Side-chain replacements in a minibinder for an AraC/XylS-type protein

The target was an HTH araC/xylS-type domain-containing protein from Pseudomonadota.

Target sequence: MLDQRSRINVAILAVPEVTASALFGMFDLFSSPGRDWSYIVTGEAGEQRMRPYIVARSREGFEAANGIRVKPDHDFNGCPRPDIVCIPDFFVNPGESVTGQYEPEARWLKRSHEDGAMLASACSGAVLLGEAGLLVNCDATIHWGYVATLTNNYPGVRVRVDRSLVLTGEAQRIVMAGGGSSWQDLALYLIARFVGLKEAMEVAKVYMLQWHDMGQQPFASLVGLRQTSDVVINRCQRWLAMNYKAHTPVAAMVALSGLPERSFIRRFTKAAGMTPLDYVHALRIEEAKQMLETTDLPIEAVANEVGYEDASFFGRLFRRETSLTPGHYRLRFGFLRRTLMHKNQDMRRG

Starting binder sequence: GVTREQLERALRKLERLADKDDYDDDDEDELADIIELLARAASNVDDPEEREDIFDILYRAAQAILDGNYKEAIRLIIEAVRRLLRNQ

Here is the predicted structure of the unmutated complex.
Amino acid sequence: MLDQRSRINVAILAVPEVTASALFGMFDLFSSPGRDWSYIVTGEAGEQRMRPYIVARSREGFEAANGIRVKPDHDFNGCPRPDIVCIPDFFVNPGESVTGQYEPEARWLKRSHEDGAMLASACSGAVLLGEAGLLVNCDATIHWGYVATLTNNYPGVRVRVDRSLVLTGEAQRIVMAGGGSSWQDLALYLIARFVGLKEAMEVAKVYMLQWHDMGQQPFASLVGLRQTSDVVINRCQRWLAMNYKAHTPVAAMVALSGLPERSFIRRFTKAAGMTPLDYVHALRIEEAKQMLETTDLPIEAVANEVGYEDASFFGRLFRRETSLTPGHYRLRFGFLRRTLMHKNQDMRRG
Amino acid sequence: GVTREQLERALRKLERLADKDDYDDDDEDELADIIELLARAASNVDDPEEREDIFDILYRAAQAILDGNYKEAIRLIIEAVRRLLRNQ
């Protein structure tokens, strides 16, 4: 009974038009926290921290968009109460209204949100949030090909195509990801938010994912939820999200905690699953990734901006955490992507 | 803006890198920084065909770095710098 409270229910909403890779990919990623990294490093699987299930208006099977047969685990009436509802991308004609086509899904999404669930959408999945009436006067993001679908059909929505991930709605319980591999970034974000940053980084290592394109905000929203019952450590994590650049952030957190240093390190490590220093490095590296993707600052300037005086140390740490040099990461996930976007914009103007 | 002096400094760095037999992580980081500098300079080139040509060269150089072909990447980046200097 008590072990059930540590497991997060993740409903993955499926419609027949769903993209199968997003549906089953999310299922795989949400099955991994707590389980898979332990198997890789020790030979024994750990305890699974999330319980994903596929939910649809009916348990009767259907073919997904690519022809793969899908058998939902539950219908809307029979599913366990979700903590998270994920909407994978699905095929919808750009610019066309889907009004009335997904009425059962929209009703279930609205009800689940009212019952406290966090709603999460990838790519075109935000269209169902719009159908549920959940985007009124909200910031949103969506795949660039569907911006008009949102703006034309859901007045008052503010579409942020400059953001790959947007948190919005009451208590920031709606999250949307807009890019092509957005369901991977969305899943890693949700794992970090509901299970822990350590577990999200482990899943990224298991699946060889680059956790990138989180937007320009620091990880403040990741520590805004209580990932631990330890109120003192949670306060320190919240402070750190805004202050990770500080010269001696571990010492500052010890002072903020009011605890002796030894007690702070022990409680922090228990609550966060990693030492305070490793947690600082994780936050700084994730911010550096975003800067490498979105700016042309020299790599030494990026290192300094996230709190490292020694660029060589930063480079070694970055490679340890990402398996890539900062330069390689920048070229692959920043320069080449920006260059393709620039070329596409020139073609549209011409 | 990117100055002529910055471009000339980048060219000198590239010529030293071209003489190396082996390339390490610091070299890759430096090449990536130079590509970004040149891209910023190229965005200010008035002639759209020349601007597109330079971006194509930089794109191929970036891909060469990702493929581990540093000699080819350096050669391409030097060509880009020389084009940019002629447009100053």

All structures and binding changes described here were computed predictions, not laboratory measurements.

The first step changed Asp25 to Glu and Glu36 to Gln in the binder's second helix. Asp25 had formed a salt bridge with target Arg319, while Glu36 had paired with target Arg330 and Arg338 and lain against Asp296 and Phe335. Predicted binding was greatly reduced, and the starting design remained the template. The variant could not be placed reliably on the target, and the two effects could not be separated.

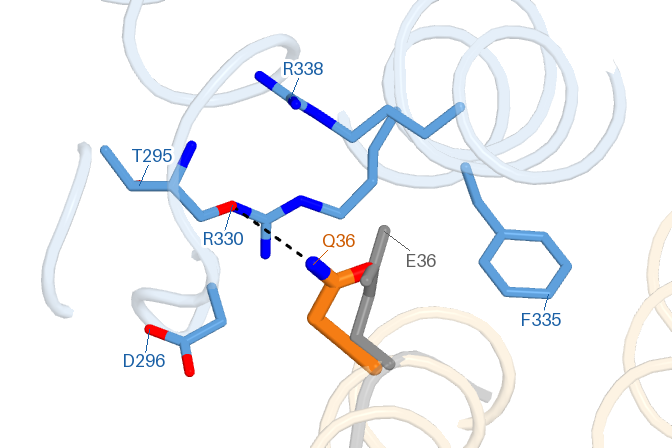
Binder Glu36 (gray) to Gln (orange), with target residues including Arg330, Phe335 and Arg338 in blue. The close-ups each come from a single predicted structure, whose polar contacts are dashed; the discussion ignores those that don't recur across predictions.

Binder Asp33 to Tyr altered a second-helix residue that hydrogen-bonded to the target's Ile299 backbone and paired with Arg330. This was predicted to weaken binding. Tyrosine rested on the target loop from Asp296 to Pro298, and the binder shifted. The bulky ring apparently could not compensate for the two lost polar bonds.

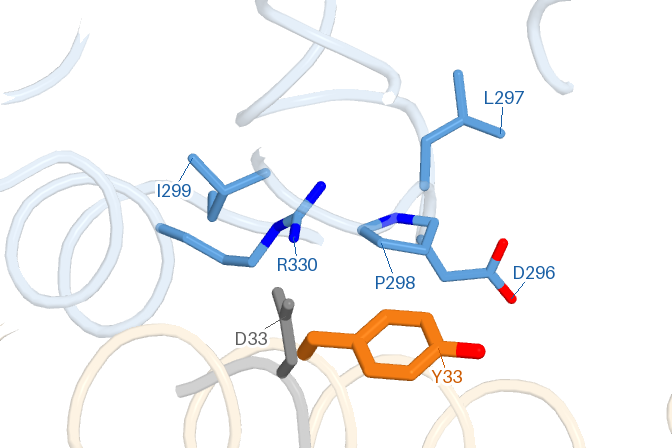
Binder Asp33 to Tyr, with target Pro298, Ile299 and Arg330.

Binder Glu36, with its salt bridges to target Arg330 and Arg338, was next changed to Met. Predicted binding improved, and this variant became the template. Methionine gave up both bridges but still lay against target Asp296, Arg330 and Phe335. A flexible nonpolar chain probably suited the aromatic ring and avoided placing a negative charge beside Asp296.

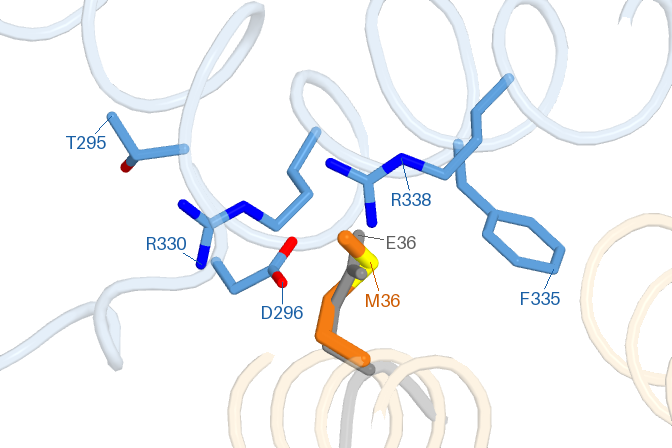
Binder Glu36 to Met, with target Asp296, Arg330 and Phe335.

Ala32 to Val was combined with Arg40 to Tyr in the binder's second helix. Ala32 had sat against target Gly327 and Leu331, whereas Arg40 only grazed Asp296. Predicted binding fell sharply. Valine also reached target Arg330, tyrosine remained peripheral, and binder Ile35 lost contact with target Leu331. The branched valine may have crowded a tight spot, though the loss of arginine could also have mattered.

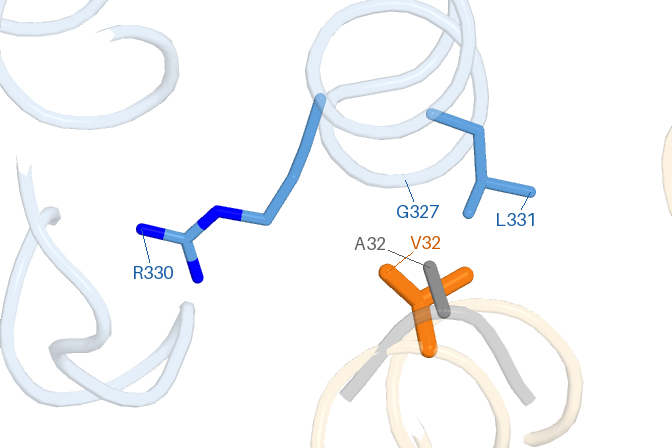
Binder Ala32 to Val, with target Gly327, Arg330 and Leu331.

In the binder's third helix, Phe55 to Trp accompanied Leu66 to Arg. Phe55 had no consistent partner on the target, while Leu66 rested on target His328 and Arg332. The pair was predicted to weaken binding greatly. No dependable binding arrangement emerged. Repulsion from Arg332 was one possibility, and disturbance of the binder's fold by tryptophan another.

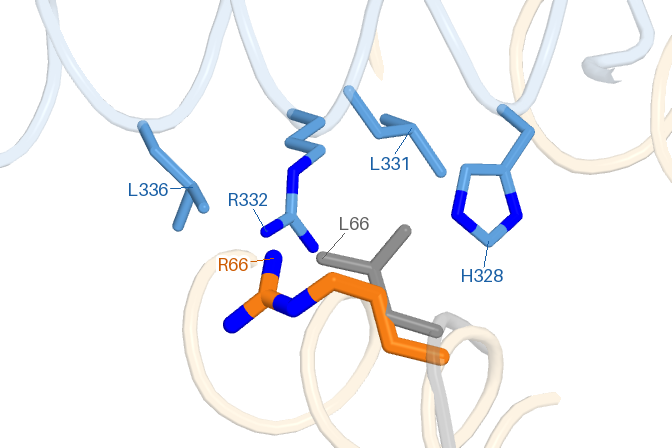
Binder Leu66 to Arg, overlaid on the template's pose, with target His328 and Arg332.

Binder Tyr59 to Phe removed the hydroxyl from a third-helix ring lying on target Leu336 and Thr339. Predicted binding was essentially unchanged, and the template kept tyrosine. Phenylalanine retained both contacts and added target Leu340, suggesting that the hydroxyl contributed little.

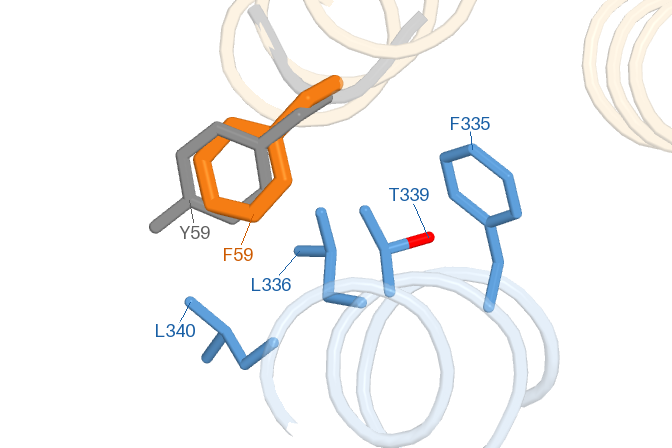
Binder Tyr59 to Phe, with target Leu336, Thr339 and Leu340.

The next step, binder Met36 to Gln, replaced the chain lying against target Asp296, Arg330 and Phe335. A large reduction in predicted binding followed. Glutamine touched only Arg330. Although similar in size, it seemed to offer neither methionine's nonpolar packing nor the original glutamate's charge pairing.

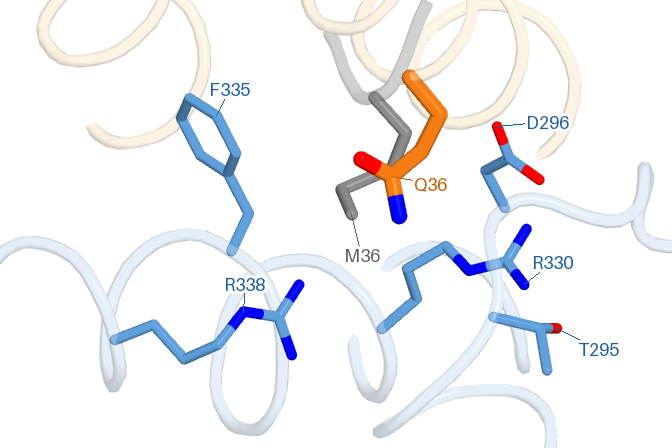
Binder Met36 to Gln, with target Asp296, Arg330 and Phe335.

Binder Asp25 to His was tested with Asp56 to Tyr in the third helix. Asp25 had paired with target Arg319 and touched Thr325, while Asp56 only brushed target Lys343. Predicted binding was reduced. Histidine hydrogen-bonded to Arg319, and tyrosine found no lasting partner. Trading a salt bridge for a hydrogen bond was a plausible cost, although neither replacement was tested alone.

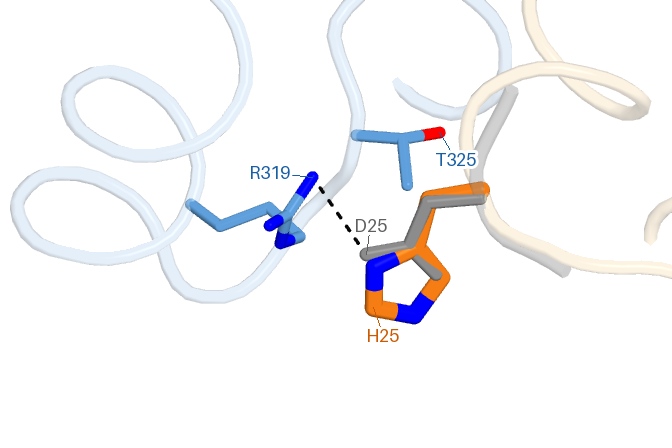
Binder Asp25 to His, with target Arg319 and Thr325.

Binder Glu28 to Arg reversed the charge of a second-helix residue that hydrogen-bonded to target Thr325. The replacement was predicted to weaken binding substantially. The bond disappeared, and arginine lay near target Arg319, where like charges probably repelled.

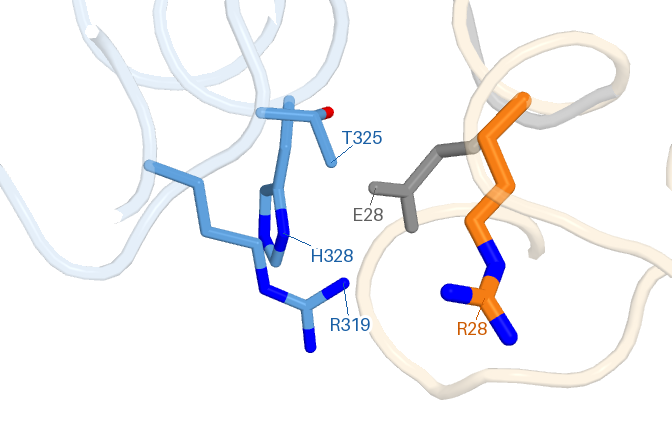
Binder Glu28 to Arg, with target Arg319, Thr325 and His328.

Ile65 to Thr and Leu66 to Ala shrank neighboring side chains in the binder's third helix. Ile65 had contacted target Leu331, and Leu66 had covered His328 and Arg332. Predicted binding dropped steeply. Threonine still met Leu331, but alanine scarcely reached His328. Lost packing at position 66 and a polar group beside Leu331 could each have contributed.

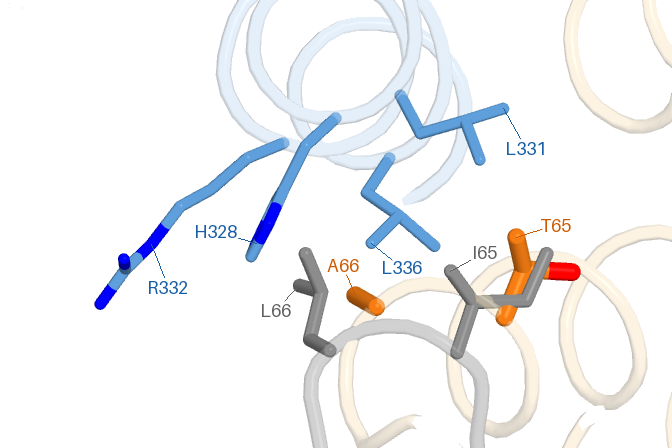
Binder Ile65 to Thr and Leu66 to Ala, with target His328, Leu331 and Arg332.

Another step joined binder Asp29 to Asn with Ile65 to Val. Asp29, in the second helix, had touched target Ile299 and hydrogen-bonded to Thr325 and the Gly327 backbone, while Ile65 had met Leu331. Together they were predicted to strengthen binding, and both entered the template. Asparagine kept the Ile299 contact and the backbone bond but lost the Thr325 bond, and valine stayed on Leu331. These contacts did not explain the gain, and neither replacement could be credited alone.

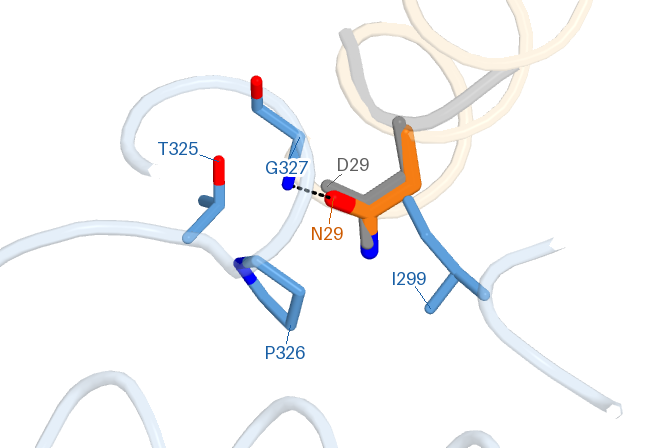
Binder Asp29 to Asn, with target Ile299, Thr325 and Gly327.

Binder Met36 to Asp put a short acid where methionine had spanned target Asp296, Arg330 and Phe335. Predicted binding was strongly reduced. Aspartate formed salt bridges with target Arg330 and Arg338 but, like glutamine, missed Asp296 and Phe335. Glutamate and methionine had both reached those residues, so packing there appeared to matter more than charge.

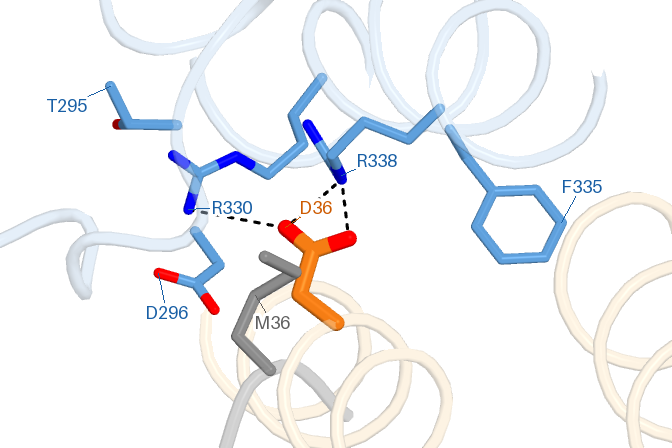
Binder Met36 to Asp, with target Arg330, Phe335 and Arg338.

Binder Asp26 to Lys was paired with Tyr59 to Phe. Asp26, in the second helix, had only skimmed target Ser312, and Tyr59 had lain on Leu336 and Thr339. Predicted binding stayed about level, and the template was retained. Lysine made no persistent contact and phenylalanine kept both partners, consistent with an exposed position 26 and a dispensable hydroxyl at 59.

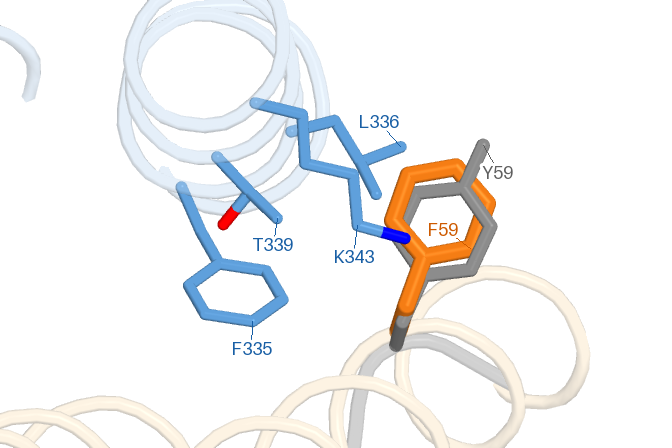
Binder Tyr59 to Phe, with target Leu336 and Thr339.

Binder Asp25 to Gln neutralized and lengthened the residue that paired with target Arg319 and touched Thr325. This was predicted to weaken binding severely. Glutamine kept only Thr325, and binder Leu66 lost contact with target Arg332. The salt bridge probably anchored this end of the interface. Since the glutamate and histidine variants had also fared poorly, albeit alongside other replacements, aspartate seemed the best fit.

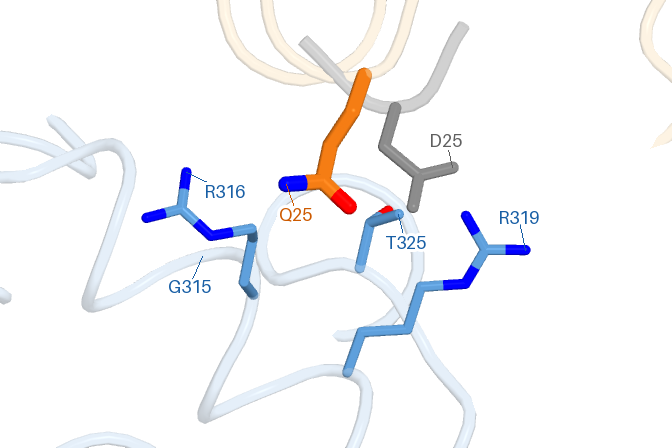
Binder Asp25 to Gln, with target Arg319 and Thr325.

The best design carried Asp29 to Asn, Glu36 to Met and Ile65 to Val. Its interface was modelled with confidence, and its predicted binding was greatly improved over the start.

Final binder sequence: GVTREQLERALRKLERLADKDDYDDDDENELADIIMLLARAASNVDDPEEREDIFDILYRAAQAVLDGNYKEAIRLIIEAVRRLLRNQ

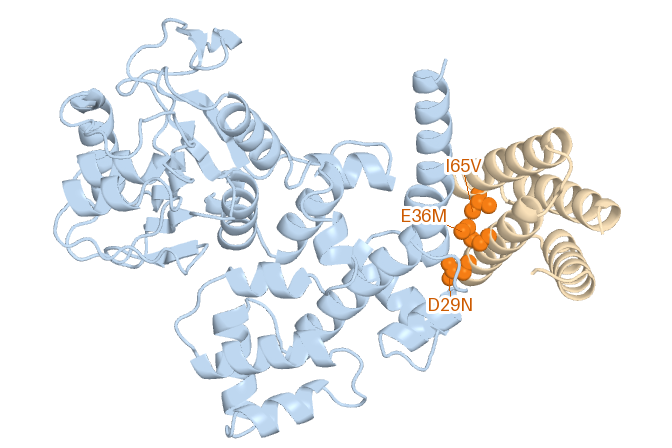
The final complex, with the target pale blue, the binder pale orange and the replaced side chains as orange spheres.

The predictions favored a binder with polar anchors beside a nonpolar patch. Its anchors were Asp25 for target Arg319, Glu28 for target Thr325, and Asp33 for target Arg330 and the Ile299 backbone. Binder position 36 did best with a long nonpolar chain reaching target Phe335, and position 59 accepted either tyrosine or phenylalanine against target Leu336. Evidence from paired replacements also favored a small residue at binder position 32, leucine at 66, and Asn29 together with Val65. The changes to avoid were loss of the acidic anchors, a positive charge near target Arg319, and glutamine or aspartate at binder position 36.